# Shaping a minibinder against a bS18 alanine N-acetyltransferase

A tryptophan on a β-strand is the landmark of this site, a broad aromatic surface with nonpolar and charged residues around it. It belongs to the target, [ribosomal protein bS18]-alanine N-acetyltransferase from Phascolarctobacterium.

Target sequence: MTEADIPALVAIEAQSFYDAWNENMLRNEIANELTTYLVMECAGKLVGYAGFWLVAGEAQITRVAVADEERGQGYGTRLTAALVNKAWELGATAITLEVREGNIAAQKVYLTCGFASEGIRPNYYEDNHENAVIMWLYKEGAGHE

Starting binder, 63 residues: RRLKRLELEQVDDQTLLVHAEADDGEIIVTEYNVALNPHISRRERRRLEDFFRRVYKRLLAAQ

This is the structural model for those sequences.
Amino acid sequence: MTEADIPALVAIEAQSFYDAWNENMLRNEIANELTTYLVMECAGKLVGYAGFWLVAGEAQITRVAVADEERGQGYGTRLTAALVNKAWELGATAITLEVREGNIAAQKVYLTCGFASEGIRPNYYEDNHENAVIMWLYKEGAGHE
Amino acid sequence: RRLKRLELEQVDDQTLLVHAEADDGEIIVTEYNVALNPHISRRERRRLEDFFRRVYKRLLAAQ
């Protein structure tokens, strides 16, 4: 994720979130000690991005977003899978996220990636008072040293 | 030990202090190089606080 990505990221944020990050917030996320962000490009065009906080082996996904015009191409699943692998590489043993209860497409993406629903946060989204589904993915036992 | 209270303190543009109070009265203060967004939404603030609570609950339980 670089400075050149920011205009496209701002556009995706505005499409995707009622509490969208502005340009300065995106710069702060890139600079934060605890964060890791991936961008996904297809044919030189930014199609999505995702990131997490990681502390003491626990990763909290903060964003998974795909540009509206690029939806339906499997990019959400590919991006989420890449982010999960990155979290394992950096030493995470558990990953969690929140997703709108009515966002069945995103929940299916996360289920495909191995996340499981473990709870509900009532009235989590302030725009419409929608509940969040809380999902977790735990690293399965170590294979080799 | 169990976590009694957790507080986040942004002391300057790049420094976040996490204050974790254990049930024996000890306060552990950890410094992170993090700039919190001053316009962070209520749900994002709640997510951040809950994240650190989960982390420190686990860390204190392992003692």
């Amino acid at each position: 994720m670089t400075e050149a990505d920011i205009p496209a990221l701002v556009a995706i944020e505005a499409q995707s979130f009622y509490d969208a990050w502005n340009e300065n917030m995106l710069r702060n996320e890139i600079a934060n000690e605890l964060t890791t962000y991936l961008v996904m490009e297809c044919a030189g065009k930014l199609v999505g991005y995702a990131g997490f906080w990681l502390v003491a082996g626990e990763a909290q996904i903060t964003r998974v977003a795909v540009a509206d015009e690029e939806r339906g191409q499997g990019y959400g699943t590919r991006l989420t899978a890449a982010l999960v692998n990155k979290a394992w590489e950096l030493g995470a043993t558990a990953i969690t996220l929140e997703v709108r209860e009515g966002n069945i497409a995103a929940q299916k993406v996360y289920l495909t990636c191995g996340f499981a629903s473990e709870g509900i946060r009532p009235n989590y989204y302030e725009d419409n008072h929608e509940n969040a589904v809380i999902m977790w993915l735990y690293k399965e036992g170590a294979g080799h040293e | 030990r169990r976590l009694k209270r957790l507080e986040l303190e942004q002391v300057d543009d790049q420094t976040l202090l996490v204050h974790a109070e254990a049930d024996d009265g000890e306060i552990i203060v950890t410094e992170y190089n993090v700039a919190l967004n001053p316009h962070i939404s209520r749900r994002e603030r709640r997510r951040l606080e809950d994240f650190f609570r989960r982390v420190y609950k686990r860390l204190l339980a392992a003692q």

The binder meets the target through its first helix, its third strand and nearby loop residues. Each round applies substitutions to the running best, initially the starting design. All structures and outcomes here come from computation, and none has been checked by experiment.

## Round 1: Y32R/R54A

Binder Y32, on the third strand, rests against target L34 and V55. In the helix, binder R54 forms a salt bridge with target E58, hydrogen-bonds to target Q60 and lies against target W136, close to the positive target R121.

Predicted affinity falls sharply, and no reliable binding pose emerges. Both substitutions remove interacting side chains, so either could be responsible.

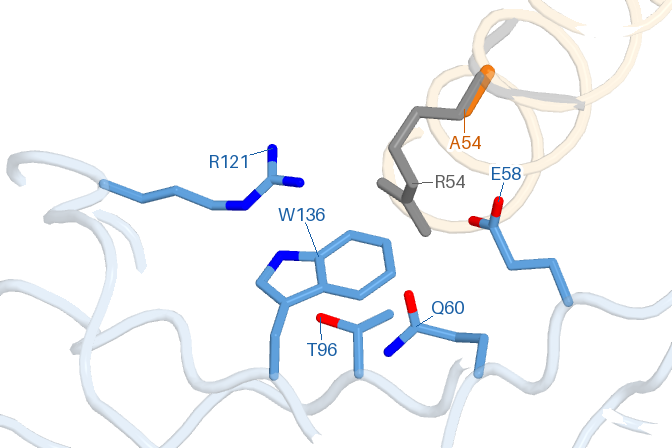
R54A, overlaid on the earlier design's pose, with the old side chain gray, the new one orange and target E58, Q60, R121 and W136 blue. In every panel, a dashed line is a polar contact in that particular model; a bond that most other predictions lack is treated as absent in the text.

## Round 2: R46M/R54K

Binder R46, in the helix, only grazes target R121 and Y124, whereas binder R54 engages target E58, Q60 and W136.

The variant underperforms badly in silico and cannot be placed with confidence. Since R46 touches so little, the lysine is the likelier cause: it keeps the charge but lacks arginine's flat, hydrogen-bonding guanidinium group.

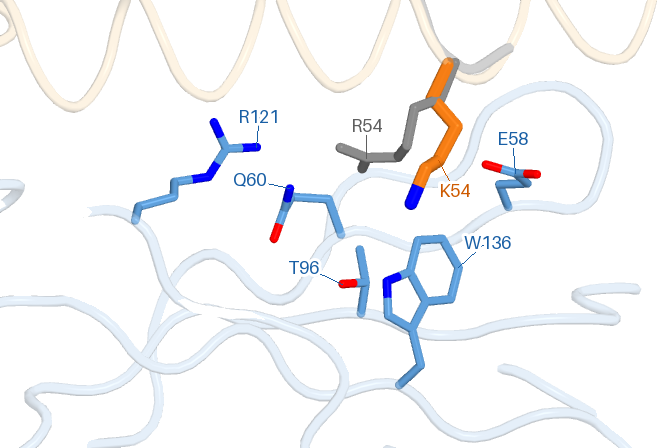
R54K beside target E58, Q60, R121 and W136.

## Round 3: Q14R

Binder Q14 sits in a loop and makes no lasting contact with the target.

Predicted affinity rises, and Q14R enters the running best. The arginine hydrogen-bonds to target N32 and the backbone of target A31, while binder F52 gains contact with target L34. The longer side chain probably spans a gap that glutamine cannot.

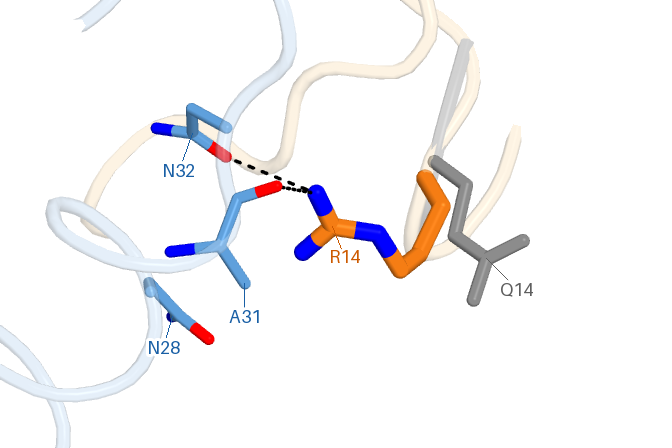
Q14R with target N28, A31 and N32.

## Round 4: R54N/V55L

Binder R54 holds target E58, Q60 and W136. Its helical neighbor, binder V55, nestles against target V55 and E58.

Predicted binding is greatly reduced. The asparagine finds no stable partner, although the leucine keeps valine's contacts and adds target A56. Asparagine is probably too short, and leucine's bulk may also shift the fit.

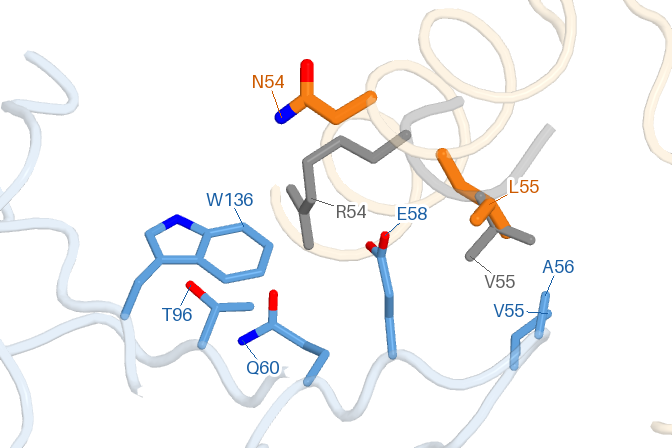
R54N/V55L with target V55, A56, E58, Q60 and W136.

## Round 5: N33R

Binder N33, on the third strand, hydrogen-bonds through its backbone to target E33.

The substitution underperforms in silico. The backbone bonds survive and arginine leans on target E33, but no salt bridge forms, and binder R14 loses its hydrogen bonds to target A31 and N32. That indirect loss may explain the result.

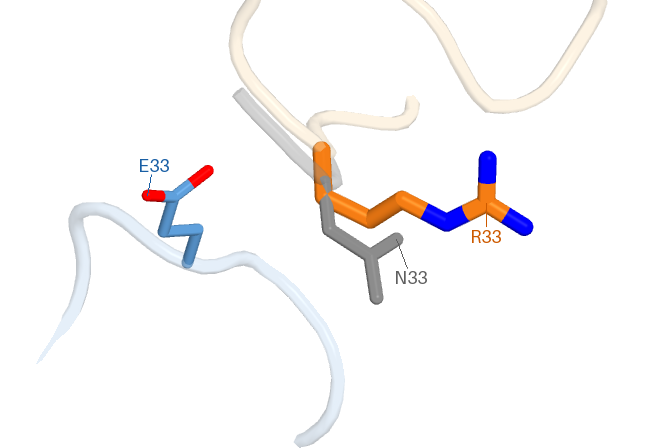
N33R next to target E33.

## Round 6: L48W/R54Y

In the helix, binder L48 touches target W53, and binder R54 meets target E58, Q60 and W136.

Predicted affinity falls. The new tryptophan spreads over target W53, Q60 and T62. Tyrosine touches target E58 and W136 but makes neither the salt bridge nor the hydrogen bond, suggesting that added packing does not repay the lost polar interactions.

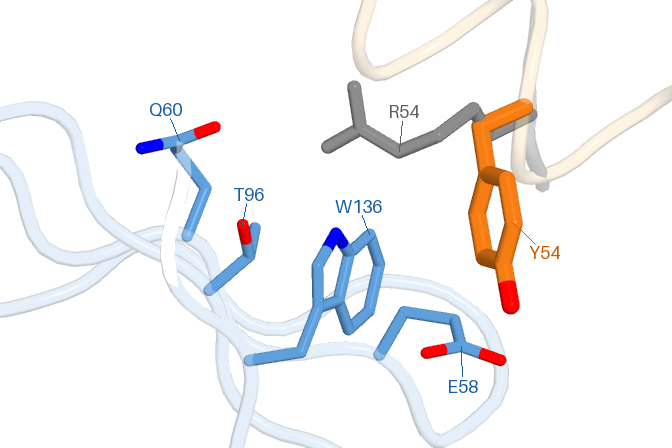
R54Y among target E58, Q60 and W136.

## Round 7: Y32D/R54H

Binder Y32 lies against target L34, while binder R54 reaches target E58, Q60 and W136.

A large fall in predicted affinity follows, with no dependable pose to inspect. Aspartate is a poor partner for leucine, and histidine is shorter than arginine and mostly neutral, so both may contribute.

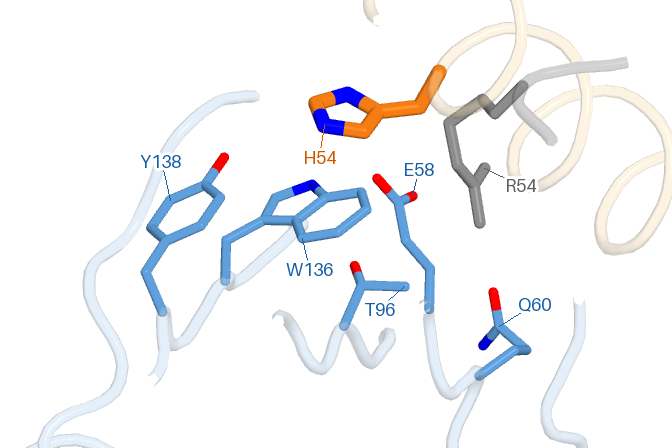
R54H with target E58, Q60, W136 and Y138.

## Round 8: R54K/R58M

Binder R54 and R58, one helical turn apart, both form salt bridges with target E58. They also hydrogen-bond to target Q60 and the backbone of target A56, respectively.

The pair underperforms by a wide margin in silico. Lysine retains only target W136, and methionine merely rests on target E58. Leaving that glutamate without either salt bridge is a plausible cause.

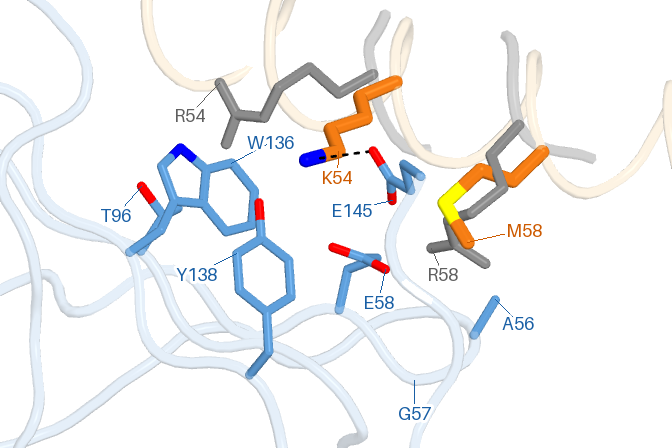
R54K/R58M near target A56, E58 and W136.

## Round 9: L48F

Binder L48 makes a nonpolar contact with target W53.

Predicted binding is essentially unchanged, so the running best keeps leucine. Phenylalanine still meets target W53 and adds target T62. The position seems to accept a ring without profiting from it.

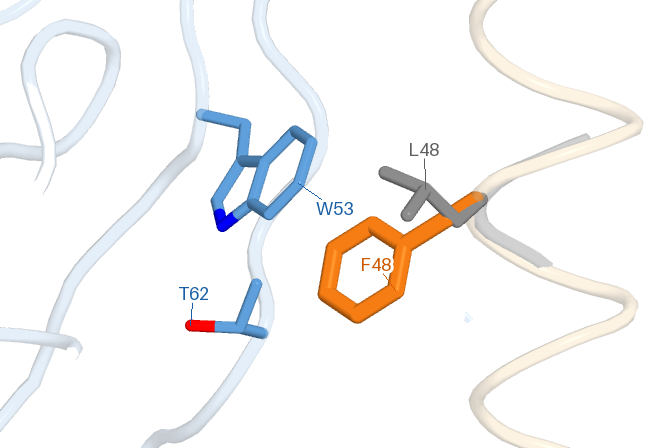
L48F beside target W53 and T62.

## Round 10: I40Q/E44Y

Binder I40, in a loop, has no consistent target partner. Binder E44, early in the helix, touches and hydrogen-bonds to target W21 and pairs with target R63, but sits near the negative target D19.

This variant outperforms the running best in silico and replaces it. Glutamine contacts target M25, while tyrosine fits against target W21, E29 and W53 and hydrogen-bonds to that glutamate. Trading charge repulsion for aromatic packing may help, though the two substitutions cannot be credited separately.

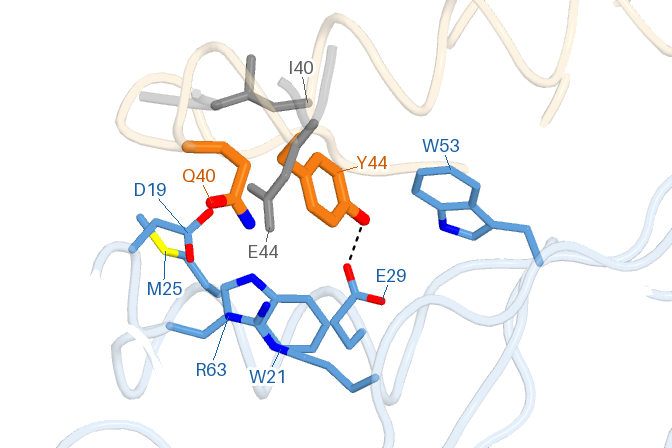
I40Q/E44Y with target D19, W21, M25, E29, W53 and R63.

## Round 11: V55I/R58E

Binder V55 abuts target V55 and E58. Binder R58 bonds to target E58 and the backbone of target A56.

Predicted binding is reduced. Isoleucine preserves valine's contacts, but the new glutamate loses both of arginine's bonds and puts a negative charge beside target E58. Repulsion is a likely contributor.

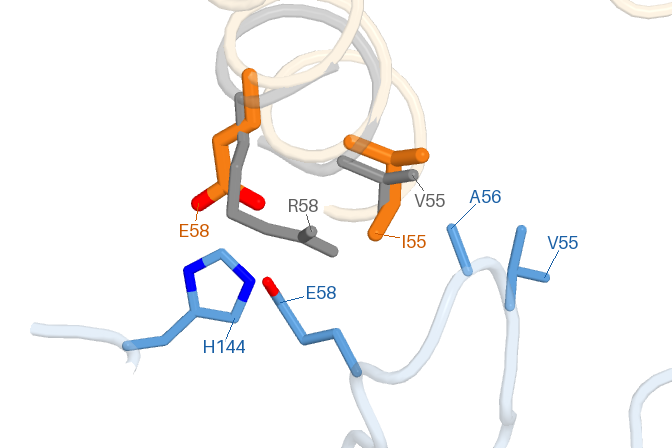
V55I/R58E with target V55, A56 and E58.

## Round 12: Y44R/R47M

Binder Y44 contacts target W21, E29 and W53. Further along the helix, binder R47 touches target W53 and Y124, hydrogen-bonds to the backbone of target I61 and T62, and pairs with target E98.

In silico, the variant underperforms. The new arginine keeps only target W21, and methionine settles on target W53 and Q60. Losing tyrosine's packing and hydrogen bond may be costly, although position 47 also gives up polar contacts.

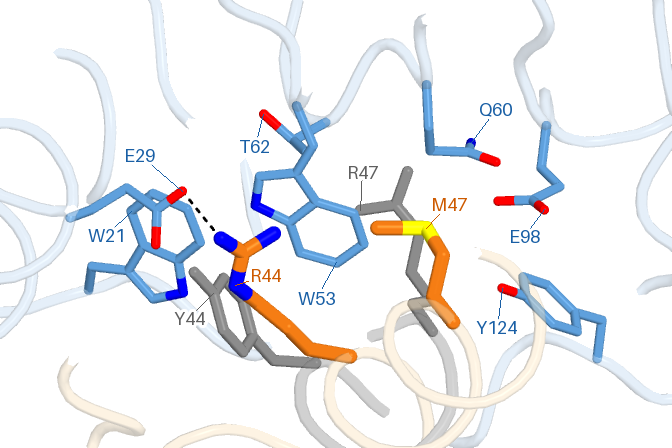
Y44R/R47M among target W21, E29, W53, Q60 and E98.

## Round 13: Q40M/V55R

Binder Q40 rests on target M25, and binder V55 on target V55 and E58.

Predicted affinity falls steeply. Methionine scarcely reaches target M25, and arginine meets target V55 and A56 without pairing with target E58. Binder R54 and L59 lose their packing against target W136 and A56, respectively, suggesting that the long, charged newcomer disturbs its neighbors.

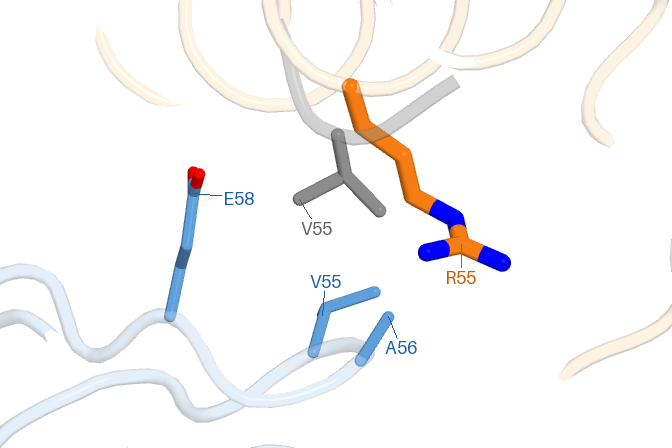
V55R beside target V55, A56 and E58.

## Round 14: A35Q/F51W

Binder A35, in a loop, hydrogen-bonds through its backbone to target N32. From the helix, binder F51 covers target W53, L54, V55, E58 and Q60.

Predicted binding is much reduced. Yet both positions keep their partners, with glutamine adding a hydrogen bond to target N28 and tryptophan one to target E58. These local contacts do not explain the result, though binder Y44's lost packing against target E29 and W53 may matter.

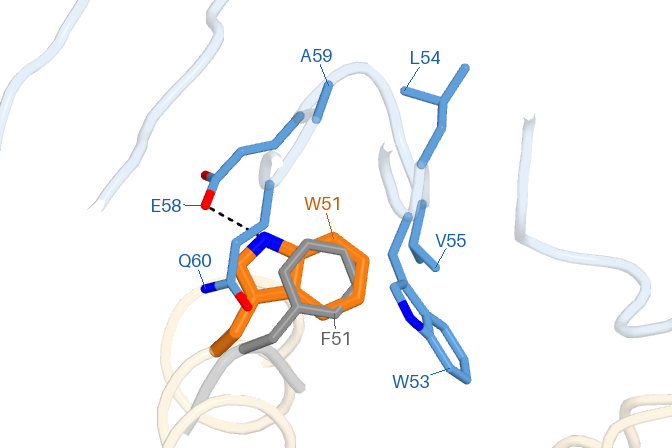
F51W with target W53, L54, V55, E58 and Q60.

## Round 15: F51Y/R54K

Binder F51 lies over the patch around target W53, L54 and V55, while binder R54 engages target E58, Q60 and W136.

Predicted affinity falls. Tyrosine hydrogen-bonds to the backbone of target V55 and E58 but leaves target L54. Lysine keeps target Q60 and W136 but lacks the salt bridge. The new bonds apparently fail to offset these losses.

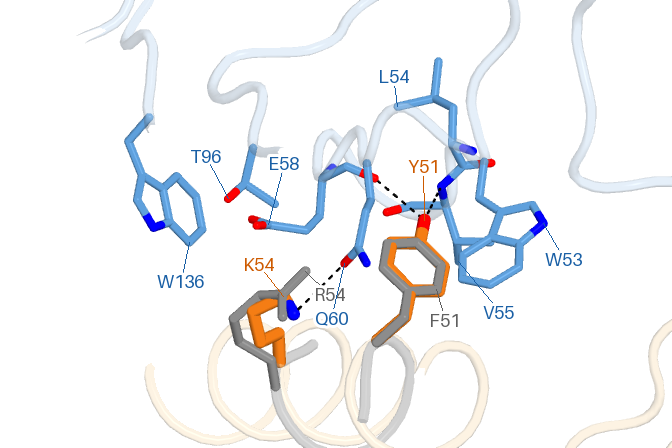
F51Y/R54K with target W53, L54, V55, E58, Q60 and W136.

## Round 16: R47L/L48M

Binder R47 contacts target W53 and Y124, with polar bonds to target E98 and the backbone of target I61 and T62. Binder L48 also touches target W53.

Predicted binding is improved, and both substitutions are carried forward. Leucine lies against target W53 and Q60, methionine keeps target W53, and binder S41 gains a hydrogen bond to target D19. Arginine's bonds may not have repaid the cost of shedding its water, or methionine's flexibility may ease the fit. The result also points to Y44R as the likelier liability in round 12.

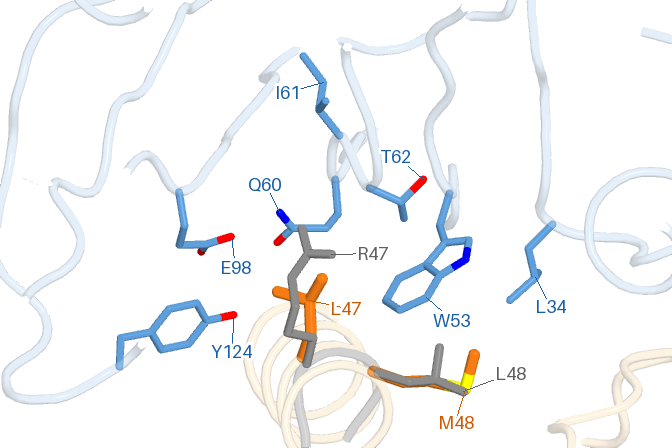
R47L/L48M near target W53, Q60, T62 and E98.

## Round 17: Q40V/R54Q

Binder Q40 touches target M25, and binder R54 links target E58, Q60 and W136.

The design underperforms in silico. Valine maintains the contact with target M25, but the new glutamine holds only target W136. The missing salt bridge and hydrogen bond are the likelier explanation.

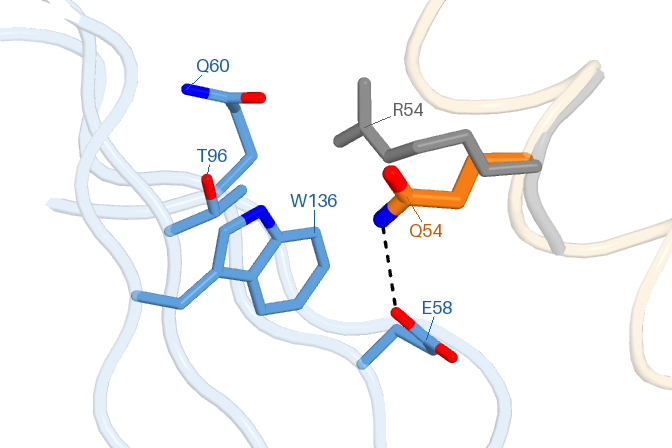
R54Q with target E58, Q60 and W136.

## Round 18: V55N

Binder V55 presents a small nonpolar side chain to target V55 and E58.

Predicted affinity falls a long way. Asparagine touches the same residues, but probably buries a polar amide without a hydrogen-bond partner. Binder Y44 also loses packing against target E29 and W53.

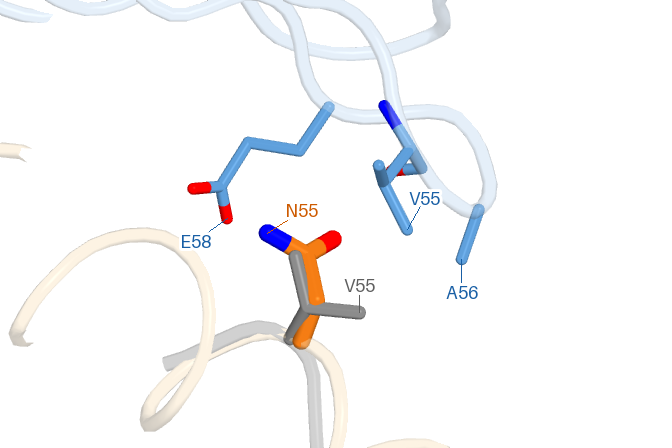
V55N against target V55, A56 and E58.

## The final design

The overall best is the design from round 16, carrying Q14R/I40Q/E44Y/R47L/L48M. It far outperforms the starting binder in silico, and its interface is predicted with confidence.

Final sequence: RRLKRLELEQVDDRTLLVHAEADDGEIIVTEYNVALNPHQSRRYRRLMEDFFRRVYKRLLAAQ

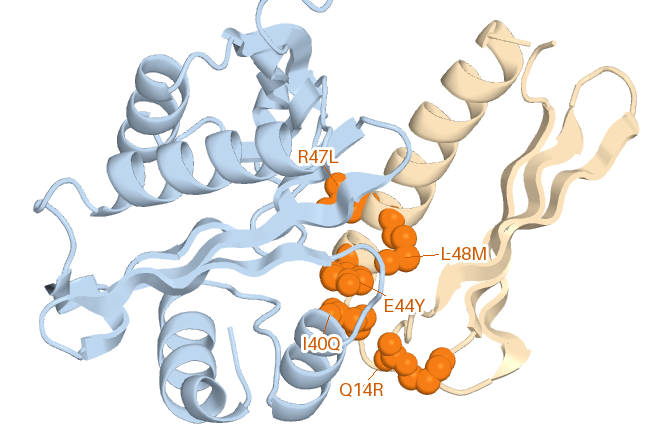
The whole final complex, with the target pale blue, the binder pale orange and side chains that differ from the start as orange spheres.

## What this target wants

Around target W53, the predictions favor uncharged packing from the binder helix: tyrosine at 44, leucine at 47, methionine at 48 and phenylalanine at 51. Binder position 55 does best with a small nonpolar valine facing target V55. Of these preferences, only valine over asparagine is established by a single substitution.

Near target E58, the predictions favor arginine at binder positions 54 and 58. Every variant lacking R54 has reduced predicted binding, even with lysine, although each carries a second substitution. At the edge of the site, the favored design has binder R14 reaching target A31 and N32, binder Y32 against target L34, and binder Q40 against target M25.

The predictions argue against placing acid beside target E58, polar or charged groups at binder position 55, and probably larger rings at binder position 51. They favor side chains that match the local chemistry over those that simply add contacts.